A lysine on one helix of the target, a bacterial four-helix bundle protein, lies at the centre of the site, where the third complementarity-determining region (CDR3) of a nanobody crosses it. Every structure and binding outcome described here comes from prediction, and none has been measured.

Target sequence: MNQQQNPKESDWKQFRKMVPGLRERYLEETIPYIQDVLNDKNRTPTQRFWDTYKKMEKTGRILEDCLDGHSRSKMEMYMSLMFRYGLLKDEDLKHFSEELQDNLQRIRGFWER

Starting nanobody, numbered sequentially rather than by an antibody scheme: QVQLVETGGGLVQAGGSLRLSCAASGRTLSTLAIAWFRQAPGTEREFVALILSDGKTNYADSVKGRFVISRDNDKNMAYLQMNSLKSEDTAIYYCGAVDPLPGLRLGYGDDYDYWGQGTQVTVSS

That lysine is K55, and the binder meets it with D99, P100 and L101. Binder P102 rests against target Y26, E29, T30 and Y33. Further along the loop, R105, Y108, D111 and D113 reach a largely basic surface formed by target K54, K58, R84 and Y85. Substitutions are always in the binder, and each mutant is compared with the baseline, the best design up to that point.

The first mutant, D54N, is predicted to weaken binding. Binder D54 sits in CDR2 and has no lasting contact with the target, yet the mutant cannot be placed reliably. The contacts do not explain why removing this charge matters.

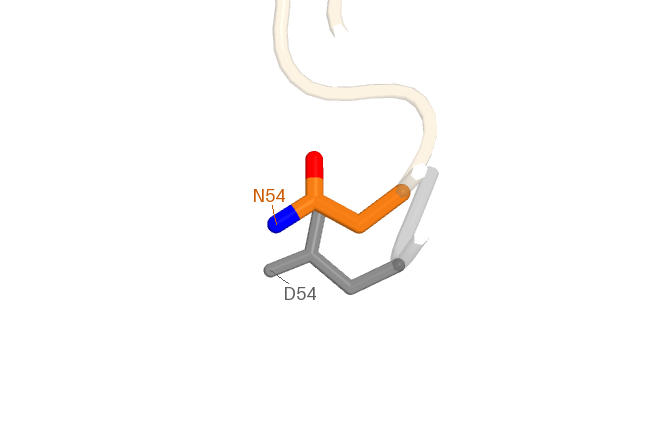
D54N, with no target residue near enough to draw; close-ups show old side chains in gray, new ones in orange and target residues in blue. Here and below, any dashes link polar atoms that lie close in one sampled model; the text counts only contacts that most of the models share.

D99T/P100L/Y114P brings a large predicted loss. In the baseline, D99 forms a salt bridge with target R43 and lies against V37 and K55, P100 leans on Y33, and Y114 grazes D51. The mutant has no dependable binding mode. Losing the acid and moving a proline could each disturb CDR3, but their effects cannot be separated.

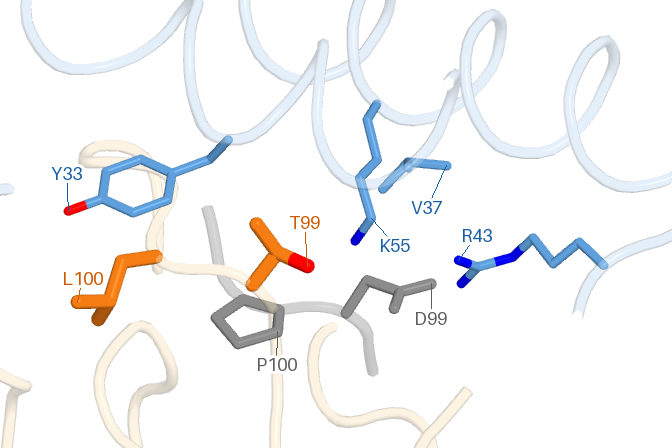
D99T and P100L with target Y33, V37, R43 and K55.

With G107R, predicted binding is essentially unchanged. Neither glycine nor arginine engages the target consistently, so this CDR3 position appears to have room for a large side chain without profiting from it. The substitution is not retained.

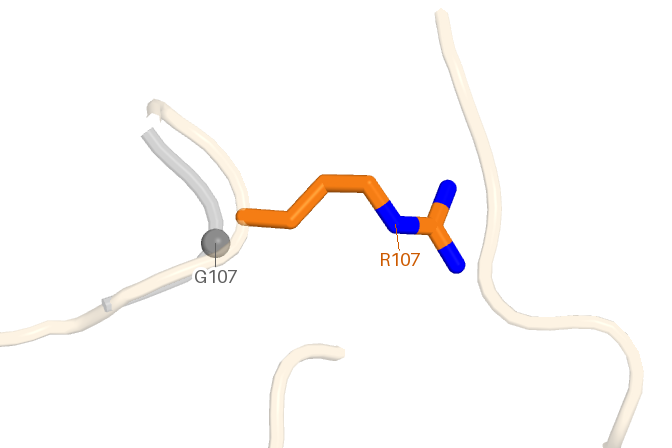
G107R, with no target residue within drawing range.

L101I/D111Y is computed to be strongly unfavorable. L101 originally sits against target T30 and K55, while the backbone of D111 hydrogen-bonds to K58. No reliable complex emerges for the mutant. Branching closer to the backbone at 101 may crowd the loop, and tyrosine removes an acid near basic target residues.

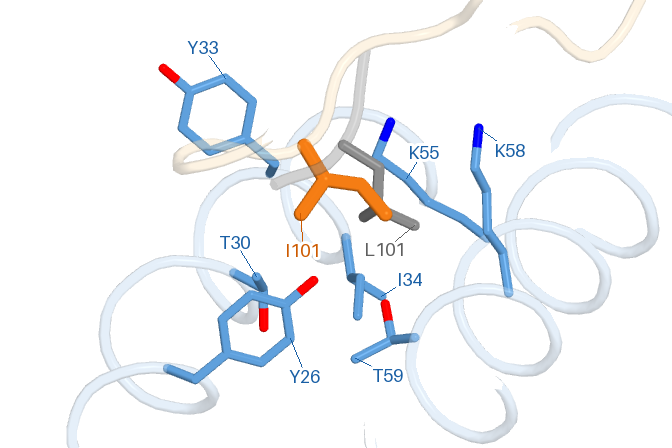
L101I with target Y26, T30, Y33, I34, K55, K58 and T59.

For Y108D/D113F, the predicted effect is sharply negative. Y108 had offered a hydrogen bond to target R84, and D113 had lain against K54 while pairing with K58. The mutant's placement is uncertain, but phenylalanine cannot form that salt bridge, which is one plausible cost.

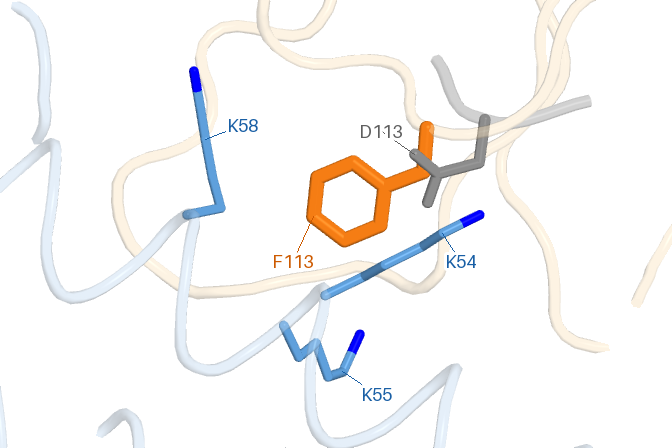
D113F with target K54, K55 and K58.

G103I/R105V/Y108Q is predicted to weaken binding greatly. In the baseline, G103 skims target Y26, I62, Y85 and L87, R105 rests on Y85, and Y108 bonds to R84. The model finds no convincing arrangement for the mutant. The β-branched isoleucine and valine may restrict the loop, although no single substitution can be blamed.

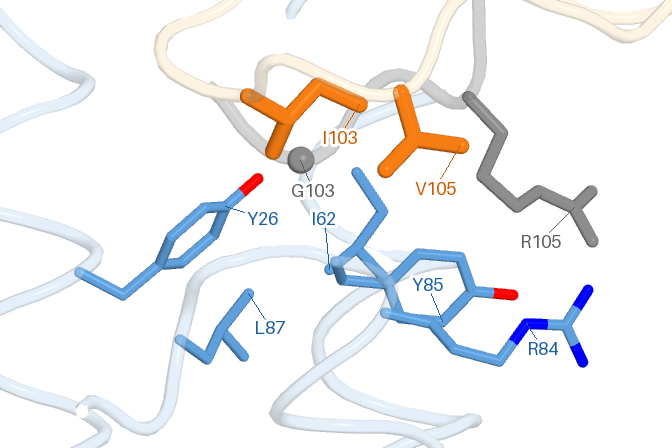
G103I and R105V, laid onto the earlier design's pose, with target Y26, I62, R84, Y85 and L87.

G103R leaves predicted binding about where it was. Where glycine made only glancing contact, arginine lies along target Y26 and L87, forms a salt bridge with E29 and hydrogen-bonds to the backbone of G86. It also approaches the like charge of K89, and binder P102 loses its backbone hydrogen bond to Y26. These changes seem to cancel, and glycine stays.

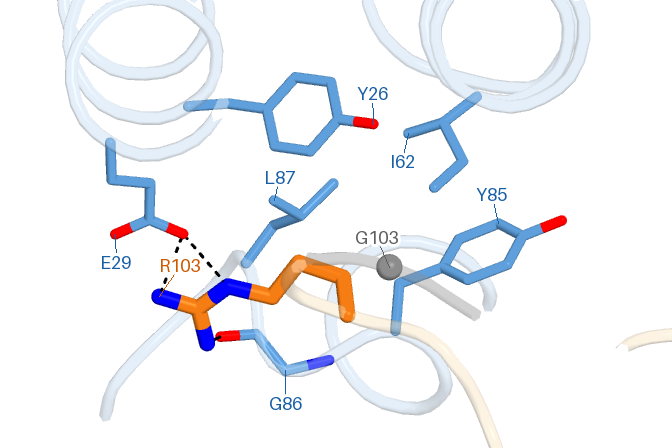
G103R with target Y26, E29, I62, Y85, G86 and L87.

P100G/D111F/D113P is computed to be highly unfavorable. The original residues supply contact with target Y33, backbone hydrogen bonds to K55 and K58, and the salt bridge to K58. The mutant yields no trustworthy complex, perhaps because it loosens the loop at 100, constrains it at 113 and removes acids facing lysines.

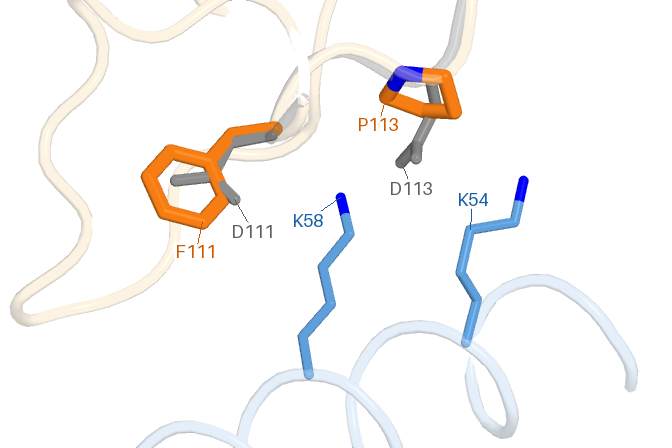
D111F and D113P, laid onto the earlier design's pose, with target K54 and K58.

Predicted binding is reduced by L104I/D111S. L104 only brushes target K58 and I62, and D111 reaches K58 through its backbone, which serine could in principle also do. The mutant nevertheless lacks a well-defined placement, suggesting that loop shape or charge matters beyond the visible contacts.

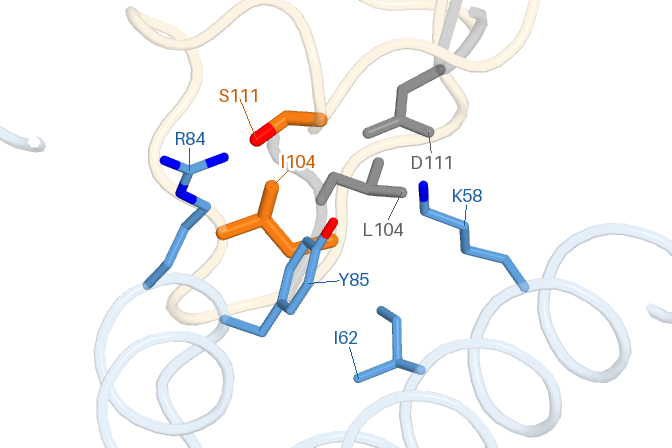
L104I and D111S with target K58, I62, R84 and Y85.

L29F/L32Y/Y108L gives a predicted gain and becomes the baseline. In CDR1, F29 stays clear of the target, as the leucine did, while Y32 comes lightly against target R43 and D51. L108 gives up the hydrogen bond to R84 and merely grazes it. Elsewhere, binder R27 gains a salt bridge with D51, and L101 loses contact with T30. The aromatic residues may settle CDR1 into a better position, but the credit belongs to the set.

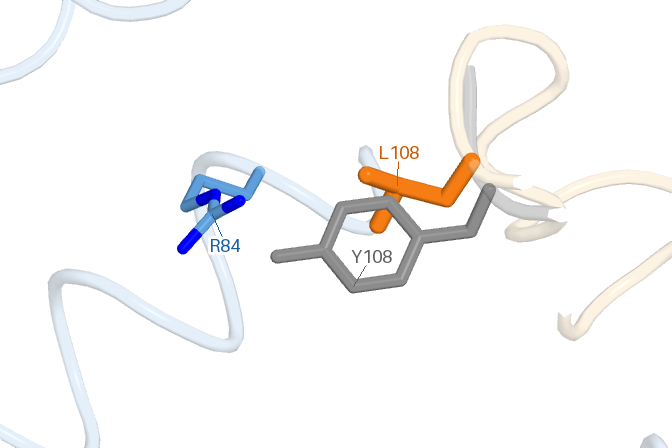
Y108L with target R84.

L101Q is predicted to strengthen binding and is carried forward. In the current baseline, leucine lies against target Y33, K55 and K58. Glutamine keeps the contacts with Y33 and K55 and adds hydrogen bonds to T59 and the backbone of K55. As a lone substitution, it suggests that this recess between helices rewards an amide able to satisfy polar groups that leucine can only cover.

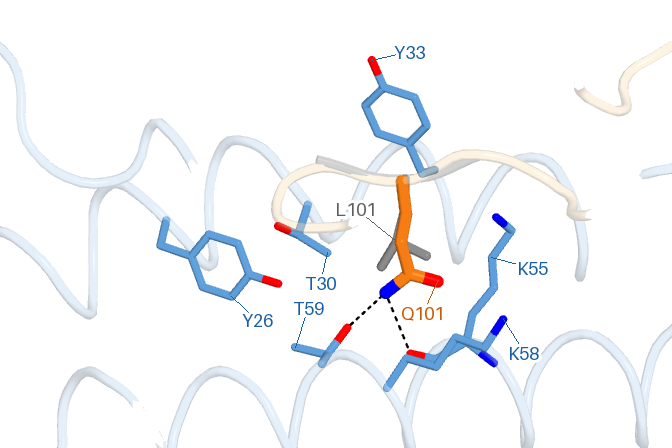
L101Q with target Y26, T30, Y33, K55, K58 and T59.

P102T produces a large predicted loss. Proline nestles against target E29, T30 and Y33, with its backbone hydrogen-bonded to Y26. With threonine, the nanobody adopts another pose, in which the residue just brushes K55, T59 and I62. The ring probably both fills its niche and fixes the local backbone.

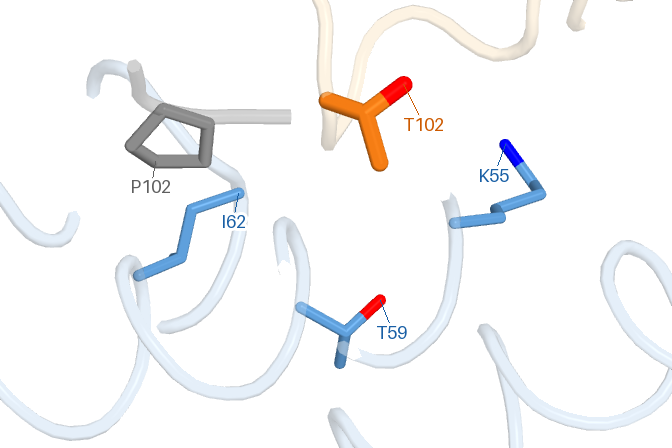
P102T, with the old binder laid onto the new pose, beside target K55, T59 and I62.

The predicted effect of D99E/D113N/Y114E is negative. D99 bridges target R43 and K55, whereas the longer glutamate keeps the R43 bridge and the backbone bond to K55 but loses the K55 bridge and nears the acidic D51. N113 reduces the salt bridge with K58 to a hydrogen bond, and binder R105 loses its hydrogen bond to Y85. E114, replacing a lightly engaged tyrosine, pairs with K54, and the backbone of D110 bonds to K58, but these additions apparently do not compensate.

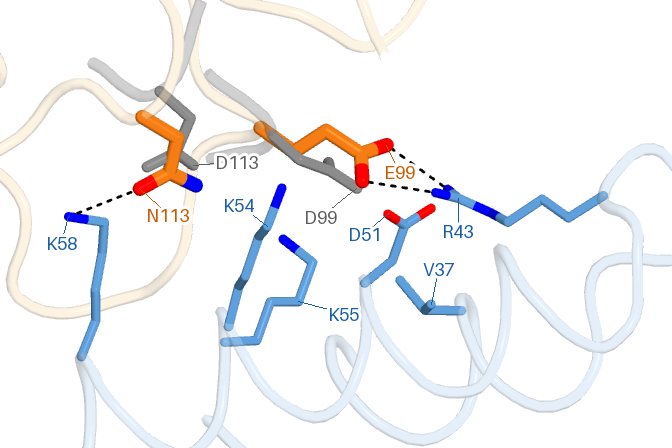
D99E and D113N with target V37, R43, D51, K54, K55 and K58.

P102T/D113S is computed to be very unfavorable, and the mutant cannot be positioned with any certainty. It removes both the proline beside target Y26 and Y33 and the acid paired with K58. Because P102T is already costly alone, the result says little about serine at 113.

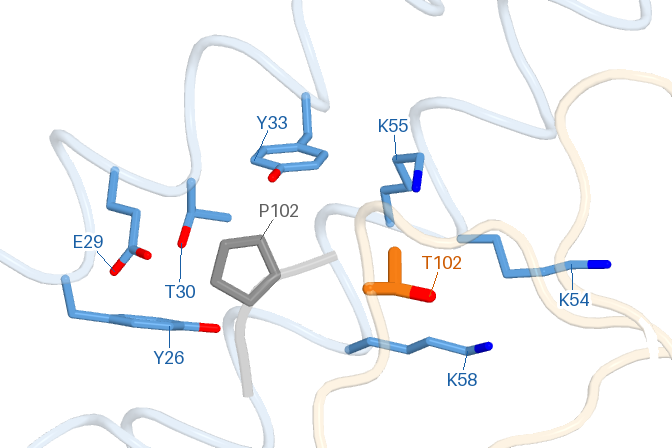
P102T, laid onto the earlier design's pose, with target Y26, E29, T30, Y33, K54, K55 and K58.

With R105N/D110E, predicted binding is improved, and this mutant becomes the baseline. R105 had stacked against and hydrogen-bonded to target Y85, but sat near the like charge of R84; asparagine only skims R84 and W111. D110 had no persistent contact, while the longer E110 forms a salt bridge with R84. Binder D111 also pairs with R84, giving up its backbone bond to K58. In addition, T31 bonds to target R43, and Q101 gains contact with K58 as L104 draws back from it. Exchanging repulsion for attraction around R84 is the likely benefit, though neither substitution is tested alone.

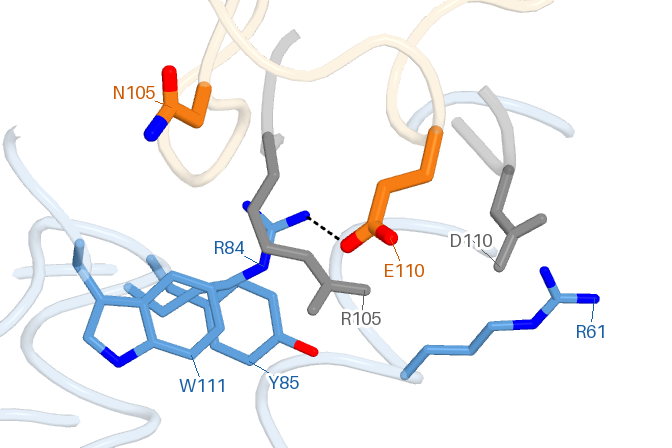
R105N and D110E with target R61, R84, Y85 and W111.

Y32I/L104Q/L108G is predicted to weaken binding severely. The replaced residues make only light contacts: Y32 with target R43 and D51, L104 with K58, and L108 with R84 and W111. The mutant nonetheless has no reliable pose. These side chains may support the binder's own loops, since their target contacts hardly account for the loss.

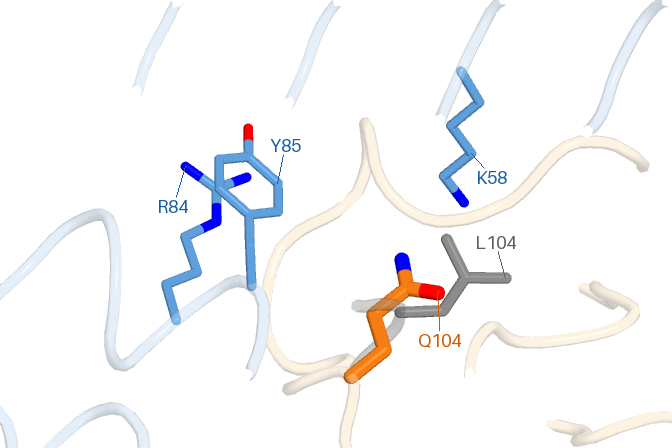
L104Q with target K58, R84 and Y85.

For G103S, predicted binding is greatly reduced. Glycine lightly meets target Y26, I62, R84 and Y85. Serine presses against Y26 and I62 and hydrogen-bonds to Y26, while the backbone bond from binder P102 to that tyrosine disappears. Arginine displaced the same bond in an earlier baseline without a net cost, possibly because its reach to E29 and G86 offered compensation that serine cannot.

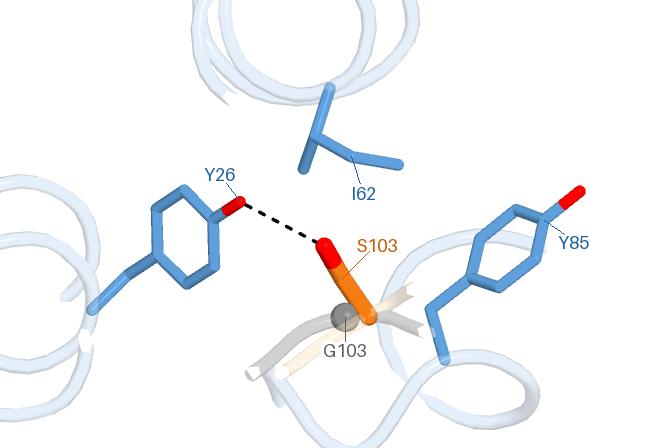
G103S with target Y26, I62 and Y85.

P102A/L108K/D111E carries a large predicted loss. The pose changes, and A102 leaves the proline's niche among target Y26, E29, T30 and Y33 to make a backbone hydrogen bond with K58. E111 pairs with K58 instead of R84, and K108 loses the leucine's slight contact with R84 and W111. The shift echoes P102T, although the other substitutions may contribute.

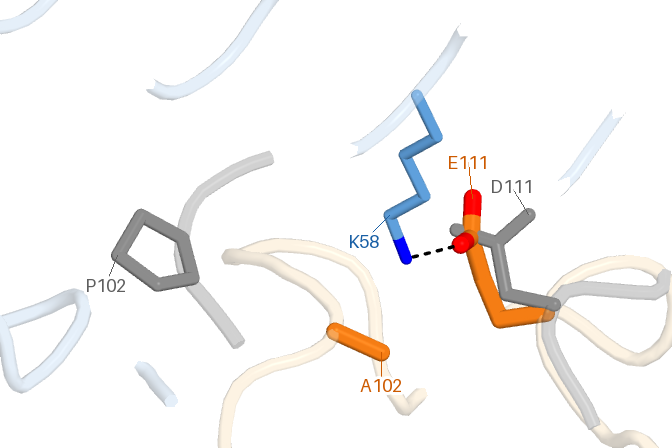
P102A and D111E, with the old binder laid onto the new pose, beside target K58.

T31Q/D99Y/Q101I is computed to be markedly unfavorable. In the baseline, T31 bonds to target R43, D99 bridges R43 and K55, and Q101 bonds to K55 and T59. The mutant sits differently, with Y99 against Y33, Q31 grazing the same residue, and I101 loosely near T30, K55 and T59. Nonpolar contact seems a poor replacement for this polar network.

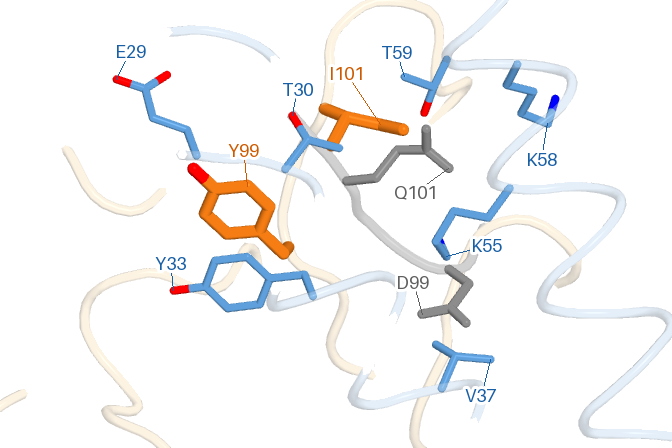
Q101I and D99Y with target E29, T30, Y33, V37, K55, K58 and T59.

The best design overall carries L29F/L32Y/L101Q/R105N/Y108L/D110E. Its predicted binding is much improved over the start, and its interface is modelled with confidence.

Final sequence: QVQLVETGGGLVQAGGSLRLSCAASGRTFSTYAIAWFRQAPGTEREFVALILSDGKTNYADSVKGRFVISRDNDKNMAYLQMNSLKSEDTAIYYCGAVDPQPGLNLGLGEDYDYWGQGTQVTVSS

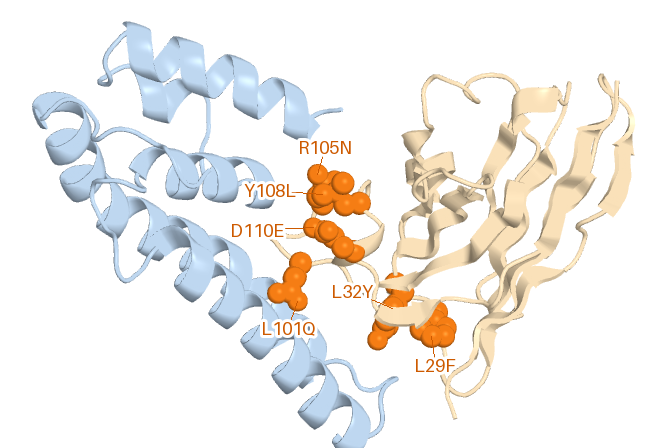
The whole final complex, with the target in pale blue, the binder in pale orange and side chains that differ from the start as orange spheres.

For this target, the predictions favor a CDR3 that combines a well-fitted core with acidic flanks. Binder positions 99 to 102 carry the core: aspartate at 99 between target R43 and K55, proline at 100 with its backbone bonded to K55, glutamine at 101 reaching T59 and the K55 backbone, and proline at 102 against Y26, E29, T30 and Y33. Single substitutions support the choices at 101 and 102 most directly. On the flank, the favored arrangement has E110 and D111 facing target R84, D113 facing K58, and a neutral residue at 105. CDR1 contributes through R27, paired with target D51, and T31, bonded to R43, with aromatic residues at 29 and 32 as possible support.

The predictions argue against replacing P102, placing serine at 103 or neutralizing binder D54. On the weaker evidence of combined substitutions, they also disfavor removing the CDR3 acids, placing a positive charge beside target R84, or altering L104. Added contacts alone are no assurance of a predicted gain, particularly where they displace the bonds that appear to hold the loop against the helices.